The target is the Chemotaxis phosphatase CheX-like domain-containing protein from Bacteria, with this sequence: MLENLKAATFEVLETMFFLFPETLEGVAGLFHGPGVRAWVPIQGPKGLRVGLTVPLKMAQEMGANFLGISTDQLSQEKMEDVLKEAANMVAGAFLGREKASADFHLMPPQITILNLDEEKWEENGNHVLFAVDDYGMEVFLEKNGNS
The starting design is a minibinder of 85 residues: MTKAEELIELVRESLEEIEESGDDGDFDYEELEELGEMIEELDLDEVKEARDGLREIMKEYGGNNLLLLFVKWYIIEQYRELRAQ

Structure prediction before any mutation:
């Protein structure tokens, strides 16, 4: 599951966002200040959610670049819509690579703003950390109602 | 000039030639091969610089320009090769 999550992340960020994630050690220092977390609940035999967390500046750049506009023209609502779509694409690509049964359904994406300084940033079986340019990015797969 | 700057300059020159000819399909295999060979020489930092330069061109010419789509895919492929090392 974690390898397919990484592969889905590489595919989506490369092709849809023209971003080049790297799986480097010791990237926790790249996670500071305000951030954006978007995730997709997945209904099915097991309740899952797939999501990503990026610094707010990275989210703004992703939004602007995806929509083909300047950051000055990017509203918070448009930025959030792009991050929700990124989470949806990663979740869909992940399920596709897992060859998930038709019983799994993507639910509407959710989003929140958070303070990255208030979290611990460690890789584990459910969380992958990337460096993207000078930013830290997390991608996660969690059981709904757990963690 | 960096290798990425040389690449971006050649892409702009190629686009201007296509525009002057009036045929948006007027680039050939030799030109694509030259661009590919330049991209294959880029390291990771240079790939990212080329990406940023190509984004600026894509704002001017549109993301659906055929030459720009080929260059984008060459850049993505070079990144993938560097990641696999």
């Amino acid at each position: 599951m974690l390898e397919n999550l990484k592969a889905a992340t590489f595919e989506v960020l490369e092709t849809m966002f023209f971003l080049f994630p790297e799986t480097l050690e010791g990237v926790a220092g790249l996670f500071h200040g305000p951030g954006v977390r978007a995730w997709v609940p997945i209904q099915g035999p097991k309740g899952l959610r797939v999501g990503l967390t990026v610094p707010l500046k990275m989210a703004q750049e992703m939004g602007a670049n995806f929509l083909g506009i300047s950051t000055d023209q990017l509203s918070q609502e448009k930025m959030e819509d792009v991050l929700k779509e990124a989470a949806n694409m990663v979740a869909g690509a992940f399920l596709g690579r897992e060859k998930a049964s038709a019983d799994f359904h993507l639910m509407p994406p959710q989003i929140t703003i958070l303070n990255l300084d208030e979290e611990k940033w460690e890789e584990n079986g459910n969380h992958v950390l990337f460096a993207v340019d000078d930013y830290g990015m997390e991608v996660f797969l969690e059981k709904n109602g757990n963690s | 000039m960096t290798k990425a700057e040389e690449l971006i300059e050649l892409v702009r020159e190629s686009l201007e030639e296509i525009e002057e000819s009036g045929d948006d399909g007027d680039f050939d295999y030799e030109e694509l091969e030259e661009l590919g060979e330049m991209i294959e020489e880029l390291d990771l930092d240079e790939v990212k610089e080329a990406r940023d330069g190509l984004r600026e061109i894509m704002k001017e010419y549109g993301g659906n320009n055929l030459l720009l789509l080929f260059v984008k895919w060459y850049i993505i492929e070079q990144y993938r090769e560097l990641r696999a090392q």

Every structure and every effect on binding described here is computed from models, and none has been tested in the laboratory.

### Step 1: I75L and Y79F

The starting design serves as the first template, and two edits on the binder's helix 4 are made together: I75L and Y79F. The pair is predicted to be advantageous, so both edits are carried forward. In the template, I75 packs against the target's F18 and F20, while Y79 packs on E14 and F20 and hydrogen-bonds to the backbone of P21. Afterwards, L75 keeps only F18, and F79 lies against F20, P21 and E22. Binder residues R51 and R83 also gain hydrogen bonds to the backbone of F18 and P21, respectively. A purely greasy ring at 79 probably suits F20 and P21, though the pair can't be split to show which edit matters more.

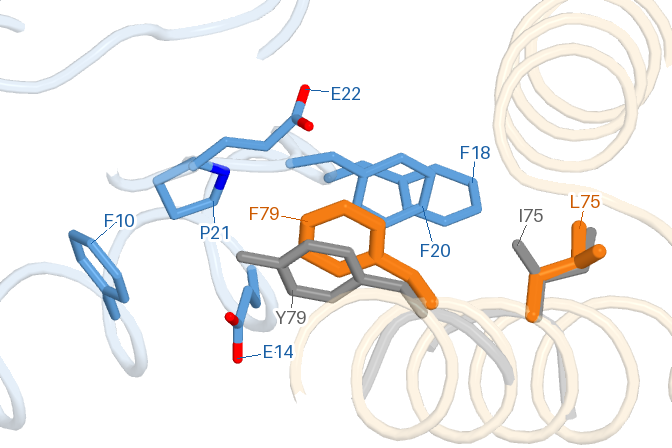
Close-up of Y79F and I75L near the target's F10, E14, F18, F20, P21 and E22, with the old side chains in gray, the new ones in orange and the target's residues in blue. The close-ups each come from a single predicted structure, whose polar contacts are dashed; the text goes by what most predictions agree on, which may be fewer bonds.

### Step 2: W73R and R83L

This step changes two more helix 4 residues, W73R and R83L. The combination is inferior by the score, and by a large margin; the template stays as it was. W73 had packed on the target's T15, but R73 finds no lasting contact. R83 had packed on F10, formed a salt bridge with E14 and hydrogen-bonded to the backbone of P21, whereas L83 only grazes T15. The likely cost at 83 is charge: leucine can't pair with the acidic E14.

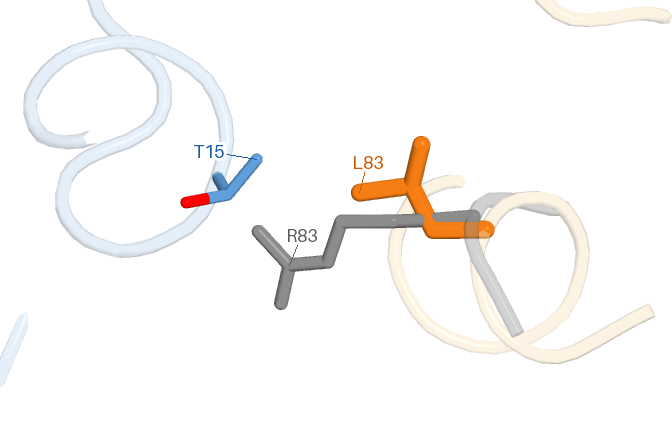
Close-up of R83L near the target's T15, with the old binder laid onto the new pose.

### Step 3: F79Y and R80Y

Here F79Y returns the starting residue to position 79, and R80Y changes its neighbor on helix 4. Together they are strongly disfavored by the calculation, and neither is kept. Y79 holds on to the target's F20 but loses P21 and E22. At 80, the arginine's salt bridge with E14 gives way to a hydrogen bond and packing on the same residue. Nearby, R83 swaps its contacts with F10 and E14 for packing and a salt bridge with E22. A neutral tyrosine can't replace the charge pairing of R80, which may account for part of the loss.

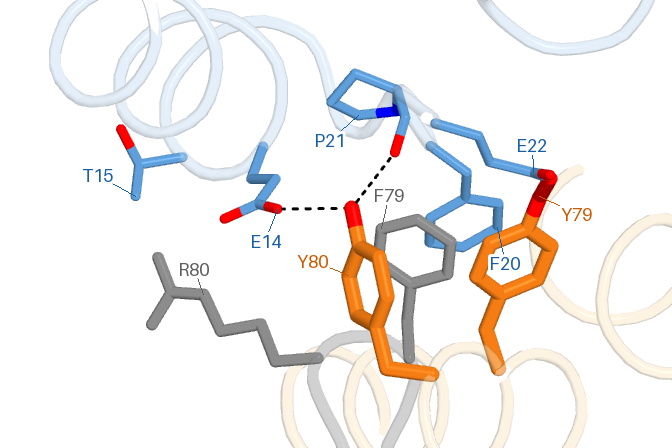
Close-up of F79Y and R80Y near the target's E14, T15, F20, P21 and E22.

### Step 4: R55I and F79W

The edits are R55I on helix 3 and F79W on helix 4. The pair is predicted to be tolerated, with essentially no change, so the template is kept. R55 had hydrogen-bonded to the backbone of the target's F17 and F18 while packing on F18 and N65; I55 keeps the packing alone. W79 packs on E14, F20 and E22 and adds a hydrogen bond to E14. Binder K59 gains a hydrogen bond to N65, while R83 loses its bond to the backbone of P21. Tryptophan is also a large aromatic residue, which may be why position 79 accepts it here.

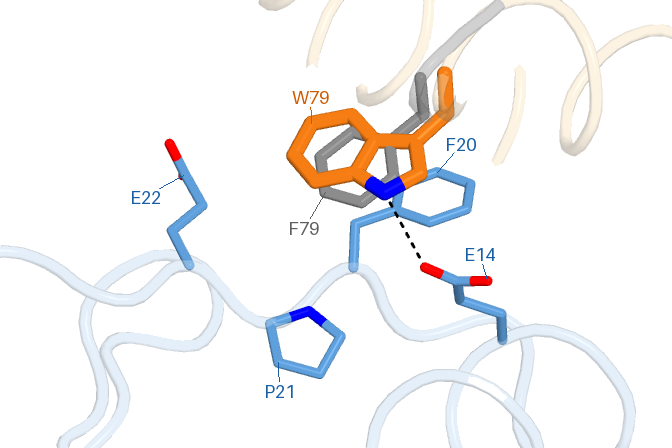
Close-up of F79W near the target's E14, F20, P21 and E22.

### Step 5: L75Q and R83T

Both edits fall on helix 4: L75Q and R83T. The calculation rates the double variant as severely damaging, and the template is unchanged. L75 had packed on the target's F18, and R83 had reached F10, E14 and the backbone of P21. The model doesn't place the variant reliably, so its new contacts can't be read. What is certain is that glutamine is more polar than leucine and that threonine lacks arginine's positive charge, both plausible handicaps beside F18 and E14.

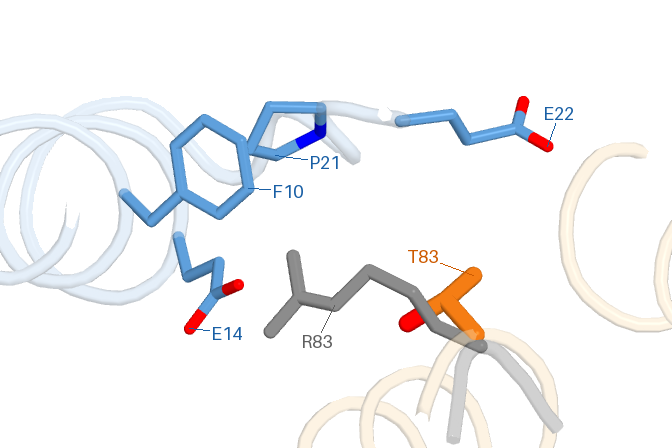
Close-up of R83T near the target's F10, E14, P21 and E22, with the variant laid onto the earlier design's pose.

### Step 6: R51H and I76L

R51H on helix 3 is combined with I76L on helix 4. The result is far inferior by the score, and the template carries on without either edit. R51 does several jobs: it packs on the target's F18 and F20, hydrogen-bonds to the backbone of F18 and forms a salt bridge with D133. I76 packs on E14 and F18. The variant has no dependable pose, so the contacts don't show which edit is responsible. Histidine is shorter than arginine and usually uncharged at neutral pH, so a weaker link to D133 is a reasonable suspicion.

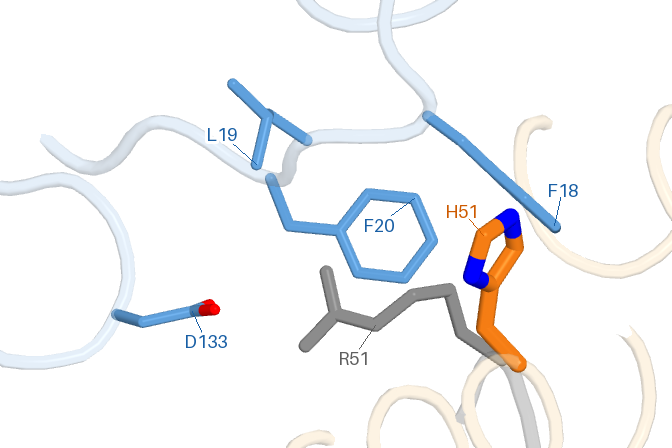
Close-up of R51H near the target's F18, L19, F20 and D133, with the variant laid onto the earlier design's pose.

### Step 7: L54M and L75Y

L54M on helix 3 and L75Y on helix 4 both alter side chains that pack on the target's F18. This pair is strongly disfavored by the calculation, and the template is retained. M54 still touches F18, and Y75 reaches both F18 and F20, so the edited positions look adequate on their own. The losses lie elsewhere: V47 leaves F20, and R51 gives up its packing on F18 and its hydrogen bond to that residue's backbone. Binder R55 gains a salt bridge with D133. The contacts alone don't settle why the penalty is so large.

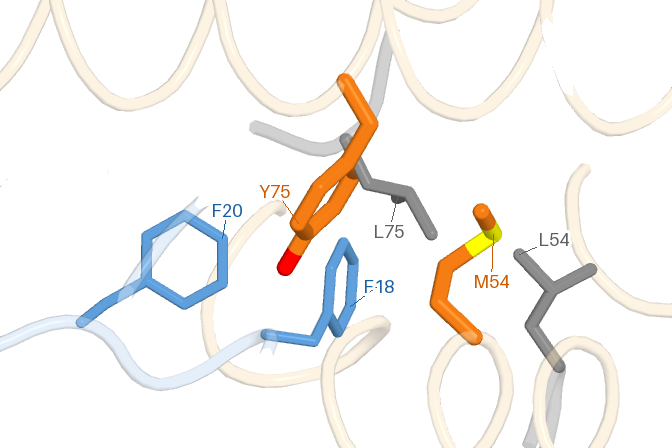
Close-up of L75Y and L54M near the target's F18 and F20.

### Step 8: K72S and I76L

Two helix 4 edits, K72S and I76L, are tried together. They are predicted to be damaging, though not among the most severe cases so far, and the template stands. K72 had packed on the target's F18 and hydrogen-bonded to the backbone of T15; S72 keeps only the packing. L76 holds E14 but exchanges F18 for F20. Elsewhere, W73 loses T15, L75 loses F18, and R51 loses its hydrogen bond to the backbone of F18. Serine is much shorter than lysine, which may explain the lost bond to T15.

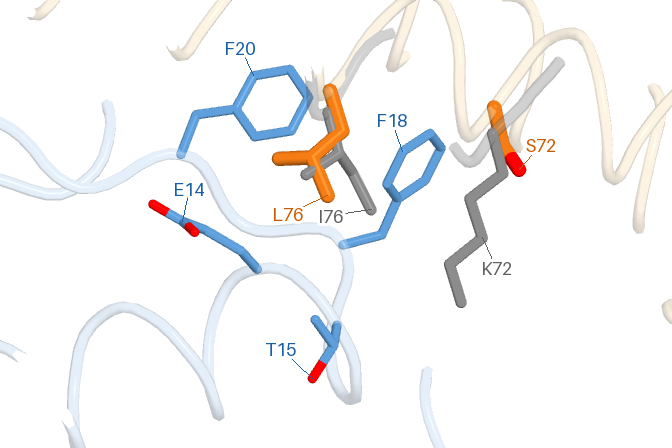
Close-up of I76L and K72S near the target's E14, T15, F18 and F20.

### Step 9: V47M and K72M

The edits are V47M on helix 3 and K72M on helix 4. By the score the pair is far inferior, so the template doesn't change. V47 had packed on the target's F20, which M47 now meets only lightly. M72 still packs on F18 but no longer bonds to the backbone of T15. Binder L54 and L75 both lose F18, while K48 gains packing on F20 and D133. Methionine has no charged amine to offer, a probable reason for the loss at T15.

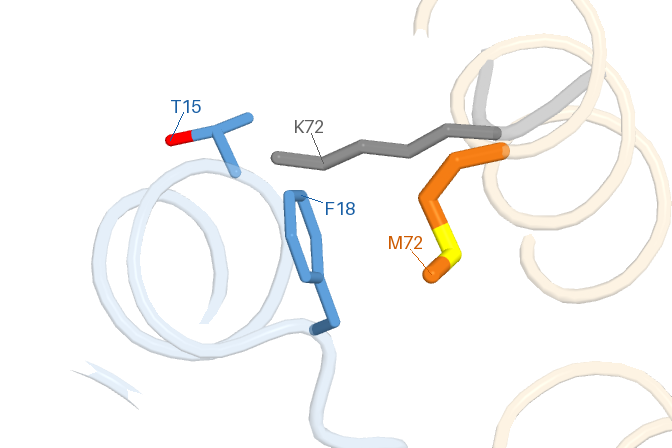
Close-up of K72M near the target's T15 and F18.

### Step 10: L75G and R80P

L75G and R80P are both placed within helix 4. The combination is predicted to be highly damaging and isn't adopted. L75 had packed on the target's F18, and R80 had formed a salt bridge with E14; the variant's pose is too uncertain to say what replaces them. Proline and glycine both tend to destabilize helices, so the helix that carries these contacts may itself suffer.

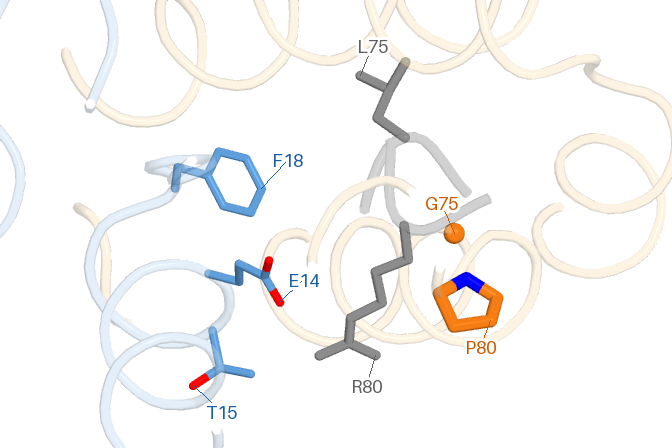
Close-up of R80P and L75G near the target's E14, T15 and F18.

### Step 11: K72G and F79Y

K72G and F79Y are the next helix 4 edits. The pair is disfavored by the calculation, and the template keeps K72 and F79. G72 has only a faint contact with the target's F18 and none with T15. Y79 packs on E14 and F20 and hydrogen-bonds to the backbone of P21, as the tyrosine did in the starting design. W73 loses T15, L75 loses F18, and R83 loses its bond to the backbone of P21. With no side chain, glycine can't do what lysine did at 72, which probably contributes.

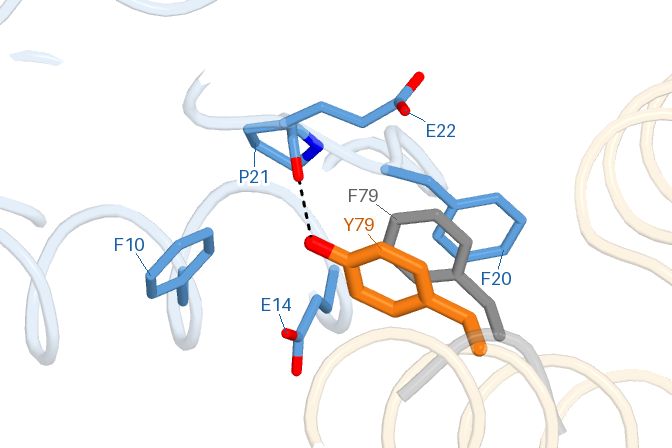
Close-up of F79Y near the target's F10, E14, F20, P21 and E22.

### Step 12: R51I and R83E

An arginine is replaced on each helix: R51I on helix 3 and R83E on helix 4. The double edit is far inferior by the score, and the template is left alone. R51 had paired with the target's D133 and R83 with E14, alongside their packing and backbone bonds. No trustworthy pose emerges for the variant. Even so, isoleucine has no charge to offer D133, and a glutamate at 83 would be expected to repel the acidic E14.

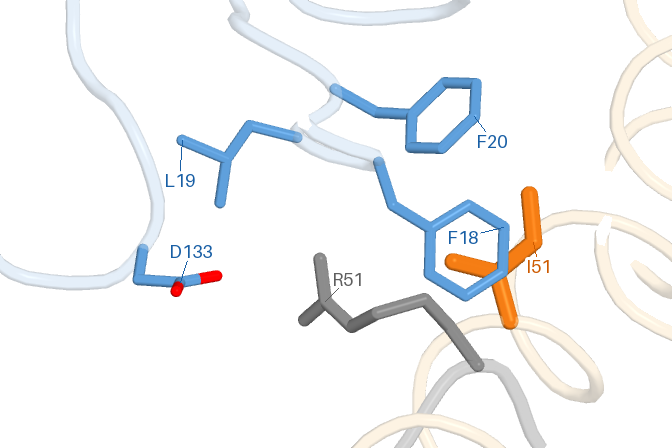
Close-up of R51I near the target's F18, L19, F20 and D133.

### Step 13: L75Q and R80Q

This step places glutamine at two helix 4 positions, through L75Q and R80Q. The calculation finds the pair strongly damaging, and neither edit goes forward. Q75 still packs on the target's F18, and Q80 replaces the salt bridge to E14 with a hydrogen bond. The contacts therefore persist in altered form. A likely problem is that glutamine is neutral beside E14 and polar beside F18.

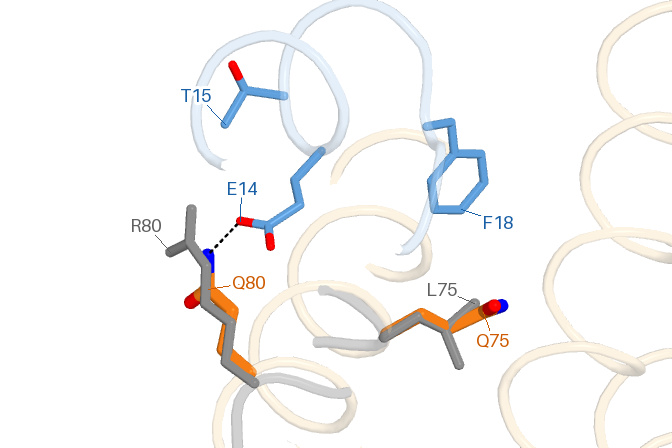
Close-up of R80Q and L75Q near the target's E14, T15 and F18.

### Step 14: R55I and F79R

R55I appears again, this time with F79R. The pair is predicted to be damaging, and the template remains in place. I55 packs on the target's F18 and N65, as it did beside W79. R79 packs on F20, forms a salt bridge with E14 and hydrogen-bonds to the backbone of P21. Meanwhile, R83 loses F10, E14 and P21. The new arginine seems to take over partners that R83 already served, so the exchange may bring little net gain.

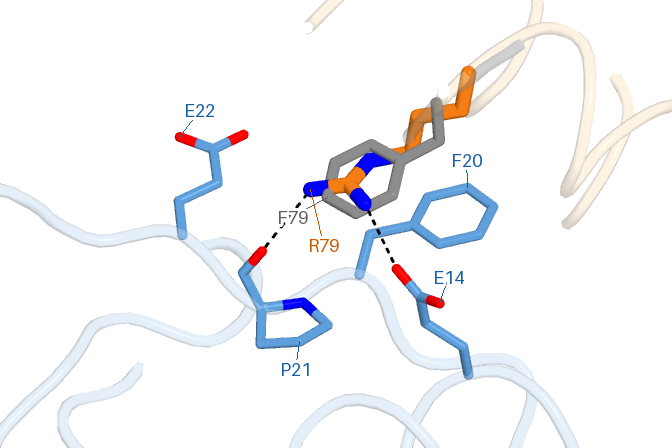
Close-up of F79R near the target's E14, F20, P21 and E22.

### Step 15: V47F and L75S

V47F on helix 3 is paired with L75S on helix 4. Together they are heavily disfavored by the calculation, and the template is unaltered. F47 still packs on the target's F20, and S75 still packs on F18. However, R51 loses its packing on F18 and its bond to that residue's backbone, although R55 gains a salt bridge with D133. Serine is smaller and more polar than leucine, so it probably offers F18 a poorer surface.

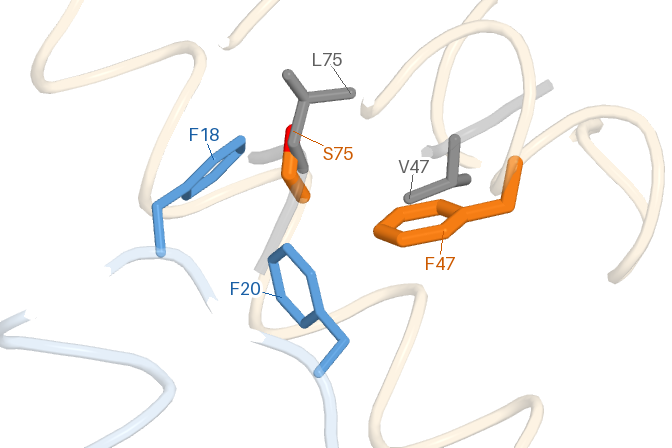
Close-up of L75S and V47F near the target's F18 and F20.

### Step 16: L44K and R55L

Both edits are on helix 3: L44K and R55L. The pair is superior by the score, so K44 and L55 join the template. L44 had only skimmed the target's E22, whereas K44 packs on it and forms a salt bridge. L55 keeps its packing on F18 but gives up N65 and the hydrogen bonds to the backbone of F17 and F18. I76 gains F20, while F79 loses P21 and R83 loses its bond to the backbone there. Opposite charges at K44 and E22 offer a plausible reason for the gain, but the step doesn't separate the two edits.

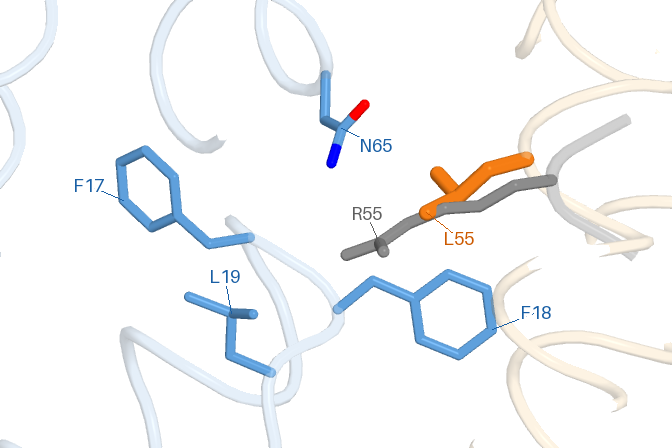
Close-up of R55L near the target's F17, F18, L19 and N65.

### Step 17: I18V and G63I

I18V on helix 1 and G63I in a loop change residues with no steady contact with the target. The pair is predicted to be neutral, and the template stays the same. V18 remains without a contact, I63 just brushes the target's N65, F66 and G68, and binder K59 gains packing on I69. These additions are slight and peripheral, which fits the lack of change.

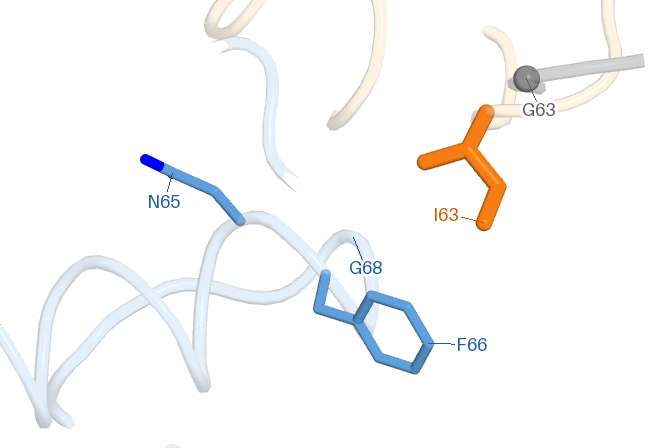
Close-up of G63I near the target's N65, F66 and G68.

### Step 18: K48I and F79L

K48I on helix 3 is combined with F79L on helix 4. The calculation rates the result as far inferior, and the template keeps both original residues. K48 had formed a salt bridge with the target's E22, but I48 makes only slight contact with F20. L79 still packs on F20 and loses E22. Isoleucine can't supply the lost positive charge, a likely part of the cost.

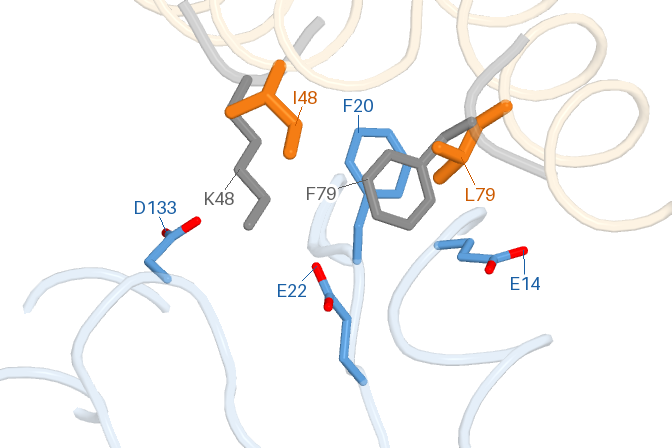
Close-up of F79L and K48I near the target's E14, F20, E22 and D133.

### Step 19: K72R and F79I

The two helix 4 edits are K72R and F79I. This combination is predicted to be strongly damaging and isn't carried forward. R72 retains both of lysine's contacts, packing on the target's F18 and bonding to the backbone of T15. I79 stays on F20 but loses E22, while W73 leaves T15 and I76 leaves F20. Isoleucine is greasy but not aromatic, so the missing ring may matter at 79.

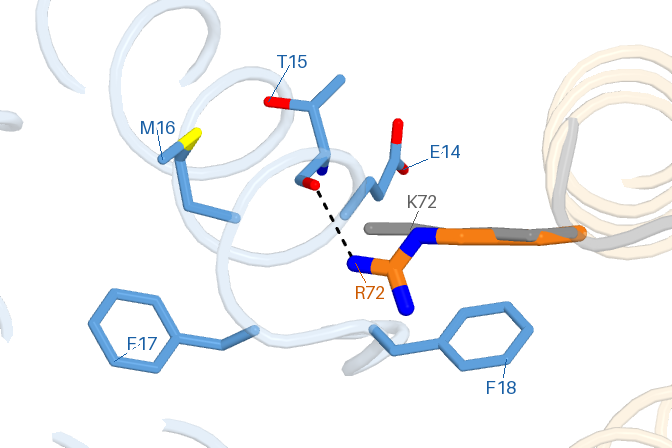
Close-up of K72R near the target's E14, T15, M16, F17 and F18.

### What this target wants from a binder

The best design overall is the template from step 16, which carries L44K, R55L, I75L and Y79F and is predicted to be far superior to the start: MTKAEELIELVRESLEEIEESGDDGDFDYEELEELGEMIEELDKDEVKEARDGLLEIMKEYGGNNLLLLFVKWYLIEQFRELRAQ

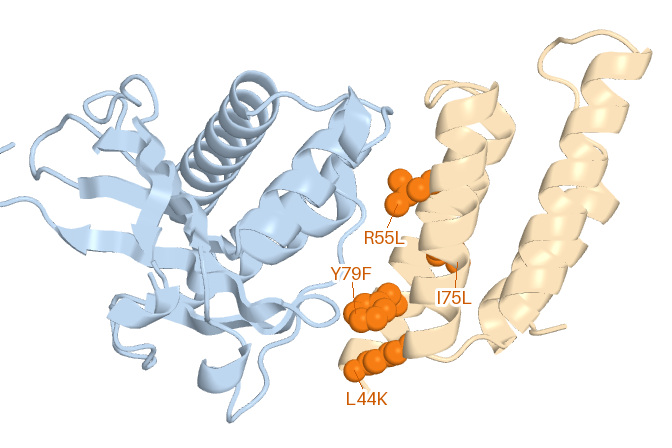
The whole final complex, with the target in pale blue, the binder in pale orange and the side chains that differ from the start as orange spheres.

The predictions favor two binder helices that combine greasy packing on the target's F18 and F20 with positive charges facing its acidic residues. Because every step changes two residues, these lessons describe patterns rather than proven single effects.

On helix 4, a greasy side chain suits position 75: leucine arrives in a favored pair, while every pair that replaces it with glutamine, tyrosine, glycine or serine scores far worse. Position 79 favors a large aromatic residue. Phenylalanine is kept, tryptophan is tolerated, and the pairs with tyrosine, arginine, leucine or isoleucine all lose ground. Arginine at 80 and 83 faces E14, and no replacement tried at either position succeeds. Lysine at 72 is also best left alone, although the failure of K72R may owe more to its partner edit.

On helix 3, R51 links F18, F20 and D133, and K48 pairs with E22; the pairs that remove either are strongly disfavored. K44 probably adds a useful second charge near E22. V47 and L54 supply packing that no tested substitute improves. Position 55 is more forgiving: its arginine can give way to a greasy residue, with the outcome depending on the accompanying edit.

The predictions advise against neutral or acidic side chains opposite E14, E22 and D133, polar or very small ones against F18, and helix-breaking residues within helix 4. They also show that keeping a contact isn't enough, since several disfavored variants still touch the same target residues.